Nanobody mutations against a ribbon-helix-helix protein

Target, a ribbon-helix-helix domain-containing protein from Pseudomonadota: MCQIFASTDPELFAPVTRSVRIAGVVTSVRLEAMFWSRLDEIAASQQMPTGRFLSVLYDEVVELRGEIGNFASLLRVICCRHAETSAAAAGRRMLDSSAA

Starting nanobody: EVQLVESGGGVVQPGGSLRLSCAASGSTFPPLRTAWYRQAPGKQRELVALIFASLISDSADSVKGRFTISRVNAKDTVYLQMNSLRPEDTALYYCYMKYMPDDGLIHYWGQGTLVTVSS

This is the structural model for those sequences.
Amino acid sequence: MCQIFASTDPELFAPVTRSVRIAGVVTSVRLEAMFWSRLDEIAASQQMPTGRFLSVLYDEVVELRGEIGNFASLLRVICCRHAETSAAAAGRRMLDSSAA
Amino acid sequence: EVQLVESGGGVVQPGGSLRLSCAASGSTFPPLRTAWYRQAPGKQRELVALIFASLISDSADSVKGRFTISRVNAKDTVYLQMNSLRPEDTALYYCYMKYMPDDGLIHYWGQGTLVTVSS
Repeated sequence: MCQIFASTDPELFAPVTRSVRIAGVVTSVRLEAMFWSRLDEIAASQQMPTGRFLSVLYDEVVELRGEIGNFASLLRVICCRHAETSAAAAGRRMLDSSAA
Repeated sequence: EVQLVESGGGVVQPGGSLRLSCAASGSTFPPLRTAWYRQAPGKQRELVALIFASLISDSADSVKGRFTISRVNAKDTVYLQMNSLRPEDTALYYCYMKYMPDDGLIHYWGQGTLVTVSS
């Protein structure tokens, strides 16, 4: 499930393709622009370029589960989970403030 | 230099619970992968559960629903909560952290903590 609060601006949903090295092979990954923006933020938080982050993520998931059926779909799910984690952290700060 | 020290292993009856801890020291930045692996006698080491980039956690099918990995960022401590333990969970459990400083790759392993599940 992806929780996106983006406006209806068409540029947010514009398809963008980036070349990424996945398991040693240069692969085209096509995602809506807003997902690339989220992935760029996630990769930056791990102090690495987005392409490297995606390559490493792919290898990590394959190691655990043996294969990935649809990598683009996995990436969208990860963006949604990241948003949920950020919302949960914001909710904890609100609760702490209310309790004080 | 990162050092990992596991604790919390022991002997428990089937159906019981244990919580393993892994204390990390010497780290200057967050790990890319934090994980627990296990190795039973005569078997290959296998991944049990992981946290990737402090965002995603998952566990192997054989322990899904029974084991939960978690991390306390402020203390650099990683936990593995093991519930509904079975004899086949008997193994030496290792804490693992992978760091990717710049373009490098560094692996750290703990020495392991033994979990024995016996009736």

The site was mostly helical. In the starting design, the nanobody's CDR2 covered hydrophobic target residues including I42, F53, V56, L57, L64 and I78. Nanobody R33 and K98 paired with target E60, R33 also reached target E63, and CDR3 lay near target R52. Numbering is sequential along each chain, not by an antibody scheme. All structures and binding changes here were predicted, and none was measured.

1. I56E changed a CDR2 isoleucine that rested against target I78. Predicted affinity was lower, and the mutant could not be placed reliably. A carboxylate was probably a poor substitute for a hydrocarbon contact.

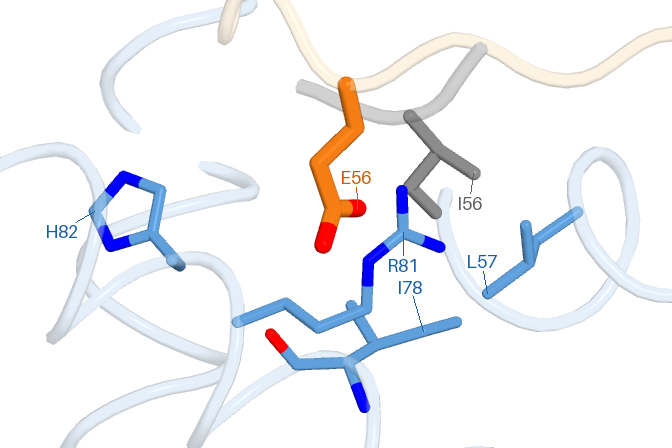
I56E near target L57, I78, R81 and H82, with the old side chain gray, the new one orange and target residues blue. Throughout, dashed lines are the polar contacts of just the one model drawn; the discussion ignores those that don't recur across predictions.

2. F52Y and M100F were made together. In CDR2, F52 touched target F53, V56, L57 and E60; in CDR3, M100 touched target M48, R52 and V56. The pair lowered predicted affinity and left the binding mode uncertain. A buried hydroxyl or a rigid ring replacing methionine could each have been responsible.

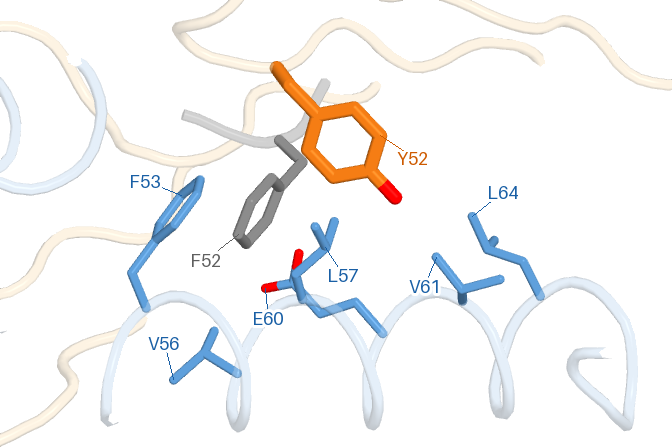
F52Y with target F53, V56, L57, E60, V61 and L64.

3. L55F and D102L altered a CDR2 leucine lying against target I42 and H82, and a CDR3 aspartate whose backbone hydrogen-bonded to target R52. Predicted affinity was higher, and both mutations were carried forward. F55 kept the old contacts and added target I78 and R81, while L102 retained the backbone bond; nanobody D58 lost contact with target L64. The larger ring plausibly filled the site better, although this mutant did not separate the two changes.

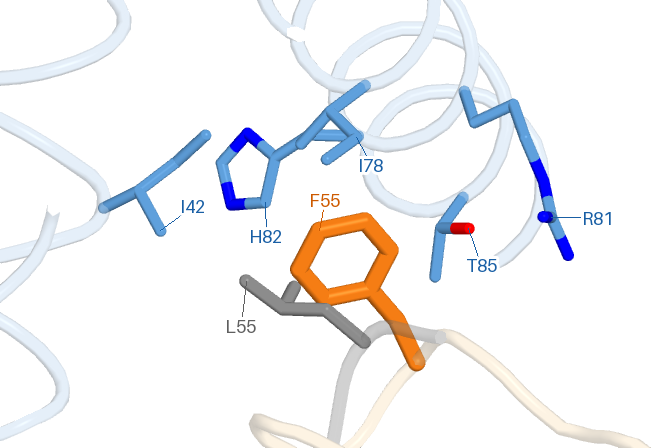
L55F with target I42, I78, R81, H82 and T85.

4. A53H replaced a CDR2 alanine that sat against target Q46 and F53. The result was lower predicted affinity, with no dependable model of the complex. There may have been too little room for an imidazole ring.

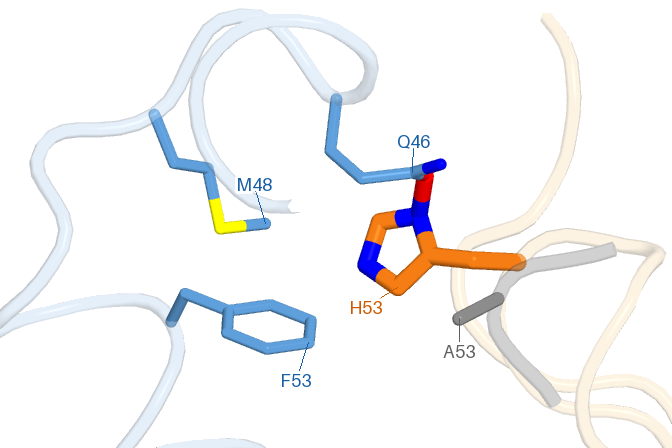
A53H with target Q46, M48 and F53.

5. P30T changed a CDR1 proline that only grazed target S45 and Q47. Predicted affinity was about the same, and the mutation was not kept. T30 made no lasting target contact, consistent with a peripheral position.

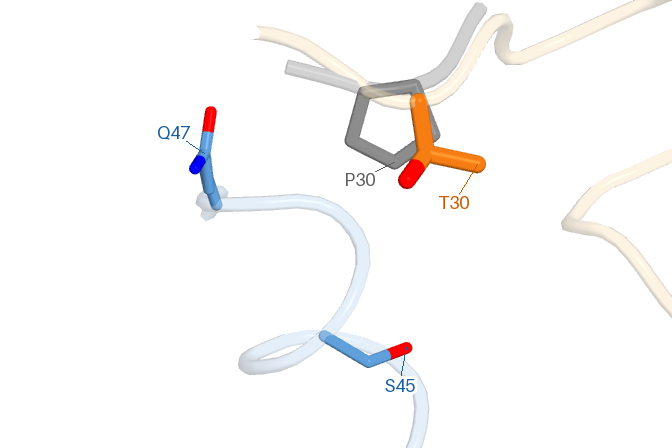
P30T with target S45 and Q47.

6. I56L exchanged the isoleucine against target I78 for its isomer. Predicted affinity rose, making this the best design so far. L56 still touched target I78 and now met target R81 too. Branching farther from the backbone may have put its methyl groups within reach of the arginine.

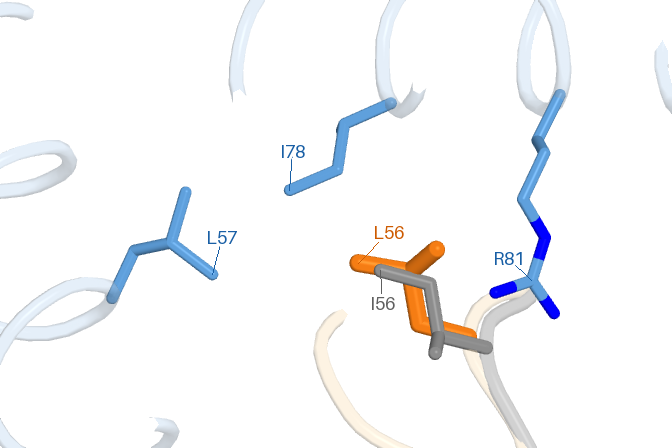
I56L with target L57, I78 and R81.

7. R33K and F52Y combined changes to the CDR1 arginine salt-bridged to target E60 and E63 and the phenylalanine over target F53, V56, L57 and E60. Predicted affinity was far lower, and no reliable placement emerged. F52Y was shared with mutant 2, which cast suspicion on the hydroxyl without isolating it.

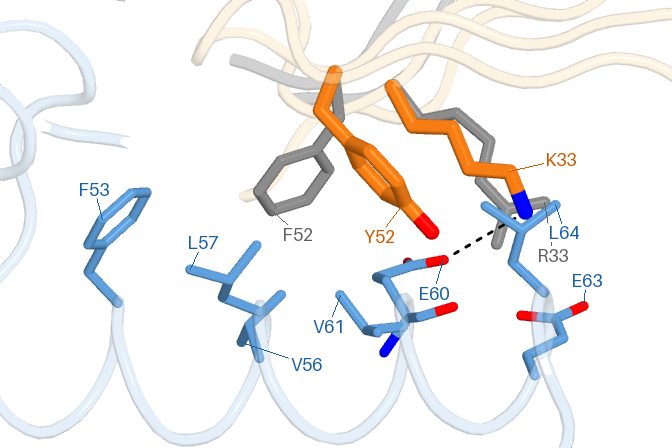
R33K and F52Y with target F53, V56, L57, E60, V61, E63 and L64.

8. A53D and D103E changed the alanine beside target Q46 and F53 and the CDR3 aspartate that formed a salt bridge with target R52. Predicted affinity fell sharply. D53 hydrogen-bonded to target Q46 but lost target F53. E103 only brushed target R52, and nanobody M100 lost that residue as well. The new hydrogen bond presumably could not repay a lost nonpolar contact and ion pair, though each mutation's share was unknown.

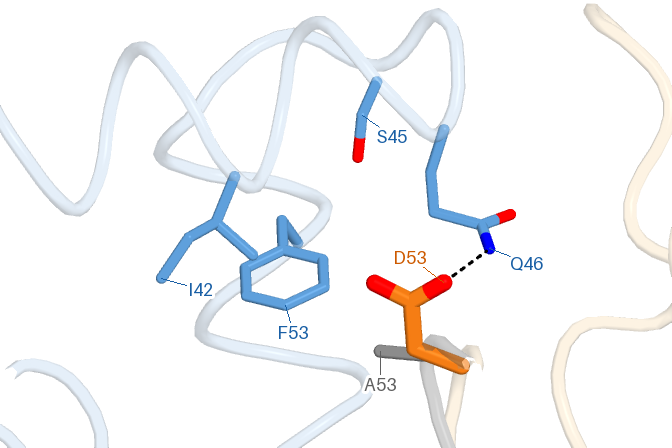
A53D with target I42, S45, Q46 and F53.

9. F52V and P101Q replaced the ring over target F53, V56, L57 and E60 and a CDR3 proline in marginal contact with target R52. This mutant had much lower predicted affinity. Nanobody V52 retained only target E60, Q101 remained marginal, and nanobody L56 lost target R81. Uncovering the hydrophobic patch was the likelier cause, but removing proline could also have loosened CDR3.

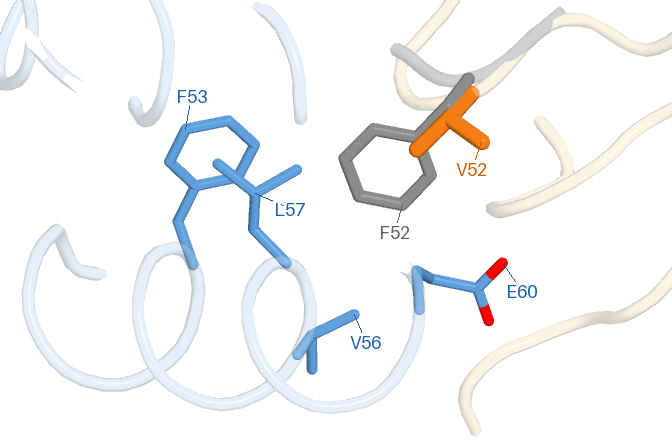
F52V with target F53, V56, L57 and E60.

10. L56V shortened the leucine that touched target I78 and R81. Predicted affinity dropped a long way. The valine kept target I78 but lost R81, and gains elsewhere, including a hydrogen bond from nanobody Y37 to target E63, did not compensate. Reach probably mattered, although the earlier isoleucine also missed R81, so that contact may not explain the whole drop.

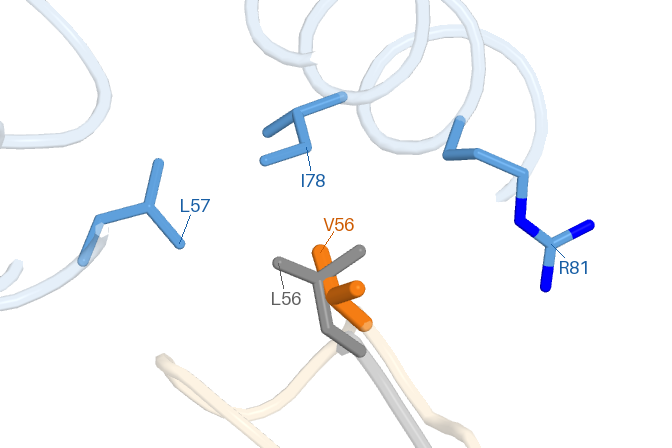
L56V with target L57, I78 and R81.

11. P101F and L102I changed neighboring CDR3 residues, the proline skimming target R52 and the leucine whose backbone bonded to it. Predicted affinity was lower. Neither new residue held a consistent target contact. Either losing proline or adding a β-branched side chain might have shifted the loop away from that bond.

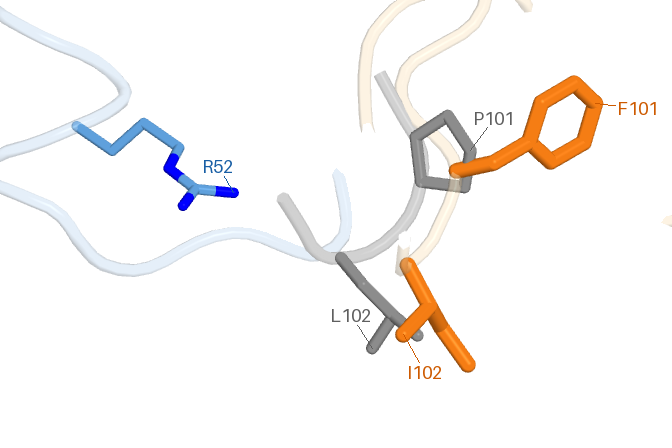
P101F and L102I with target R52.

12. F52K put lysine in place of the ring contacting target F53, V56, L57 and E60. A large fall in predicted affinity followed, and the binding mode was unresolved. Despite the nearby glutamate, a flexible, charged chain seemed unable to replace aromatic packing on this largely nonpolar patch.

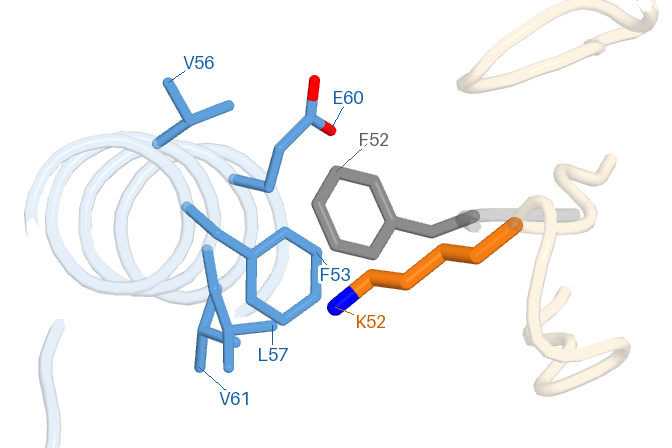
F52K laid onto the earlier design's pose, with target F53, V56, L57, E60 and V61.

13. D103L replaced the aspartate paired with target R52. Predicted affinity went down. L103 had no persistent contact with the target, suggesting that a hydrophobic side chain was ill suited to this polar spot.

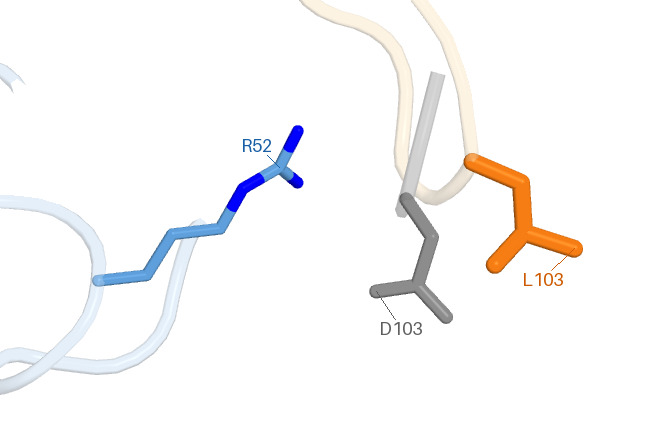
D103L with target R52.

14. R33K, this time alone, changed the arginine bridging target E60 and E63. Predicted affinity was higher, and the mutant became the best design so far. K33 kept both salt bridges and also lay against target E60. Nanobody Y37 gained a hydrogen bond to target E63, and L32 traded target V56 for Q46 and M48. The smaller charged group may have let its neighbors settle better. The result also pointed to F52Y as the liability in mutant 7.

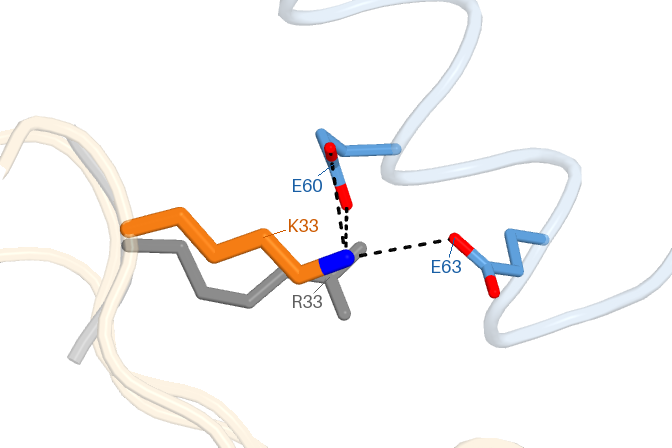
R33K with target E60 and E63.

15. P30T was tried again, with the proline now making no regular target contact. Predicted affinity hardly moved, and proline stayed. T30 was likewise out of contact, probably leaving it little influence.

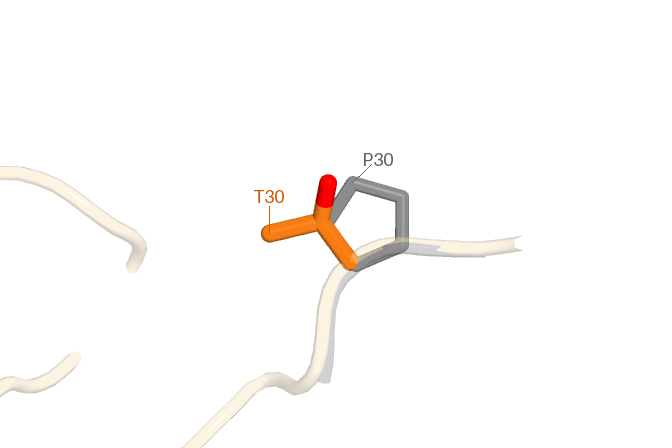
P30T, with no target residue close enough to draw.

16. P30T and L102D changed that same proline and restored aspartate where the nanobody backbone bonded to target R52. Predicted affinity was essentially unchanged, and neither mutation was adopted. T30 stayed clear of the target, and D102 preserved the bond. Since P30T alone was neutral, leucine and aspartate appeared interchangeable at 102, suggesting that L55F supplied the gain in mutant 3.

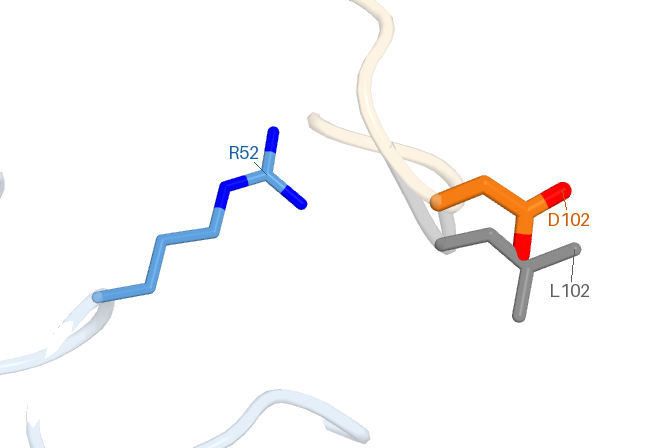
L102D with target R52.

17. D103N removed the charge from an aspartate that by now only lightly touched target R52. Predicted affinity was similar, and aspartate was retained. N103 made equally slight contact, and the backbone bond from nanobody L102 to target R52 disappeared. Neither that bond nor the charge seemed essential in this background; set against D103L, a small polar side chain appeared sufficient.

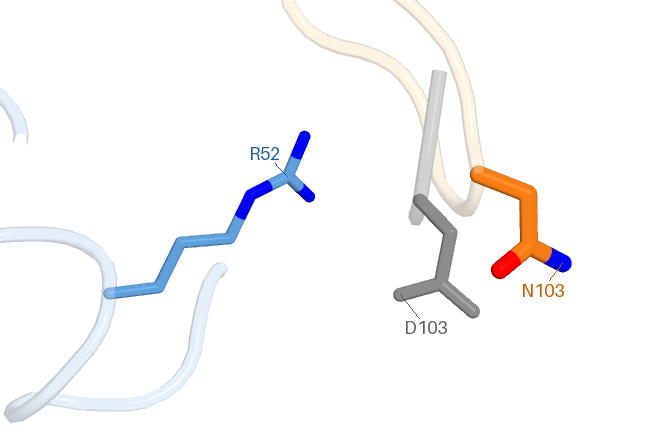
D103N with target R52.

18. P31T in CDR1 and S54I in CDR2 changed residues that each grazed target Q46. Predicted affinity was lower. Both replacements still only grazed it, but nanobody S57 lost a backbone hydrogen bond to target R81. An indirect shift of CDR2 was possible, though it could not be assigned to either mutation.

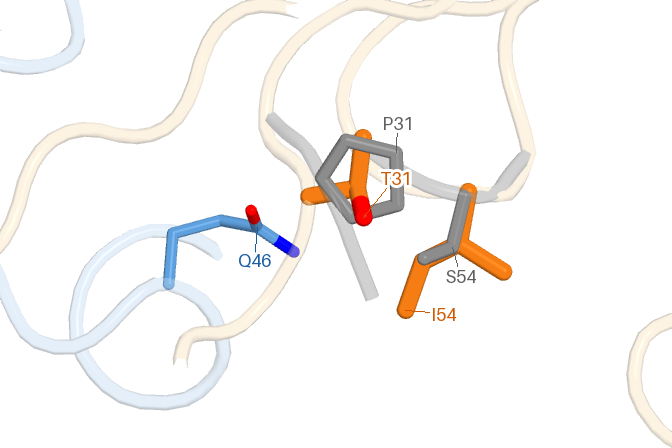
P31T and S54I with target Q46.

The best design overall was mutant 14, carrying R33K, L55F, I56L and D102L. Its predicted affinity was far higher than that of the start, and its interface was modelled with confidence.

Final nanobody: EVQLVESGGGVVQPGGSLRLSCAASGSTFPPLKTAWYRQAPGKQRELVALIFASFLSDSADSVKGRFTISRVNAKDTVYLQMNSLRPEDTALYYCYMKYMPLDGLIHYWGQGTLVTVSS

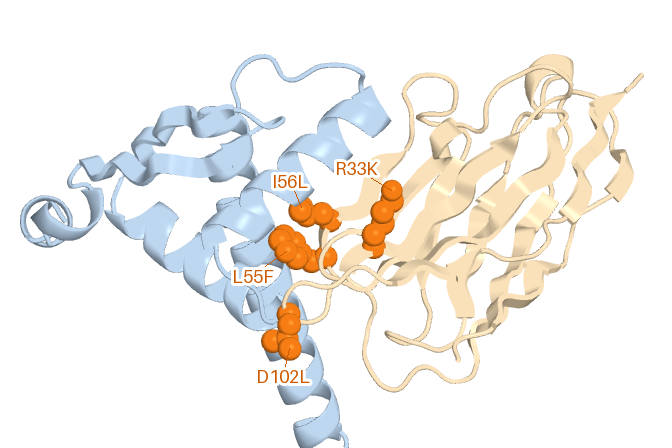
The final complex, with the target pale blue, the nanobody pale orange and side chains that differ from the start as orange spheres.

For this target, the predictions favored a closely fitted hydrophobic CDR2: phenylalanine at 52 over target F53, V56 and L57; small alanine at 53 beside target Q46; phenylalanine at 55 among target I42, I78, R81, H82 and T85; and leucine at 56 reaching target I78 and R81. Next to this patch they favored positive charge facing target E60 and E63, with lysine preferred to arginine at nanobody 33. Nanobody K98 and D58 formed further salt bridges, with target E60 and R65 respectively, but were never varied.

The nanobody's edges were more forgiving, accepting threonine at 30, aspartate or leucine at 102, and aspartate or asparagine at 103. The predictions argued against charge at 52 or 56, valine at 56, histidine at 53 and leucine at 103. Tyrosine or valine at 52 and aspartate at 53 also looked unfavorable, although each was tested only alongside another mutation.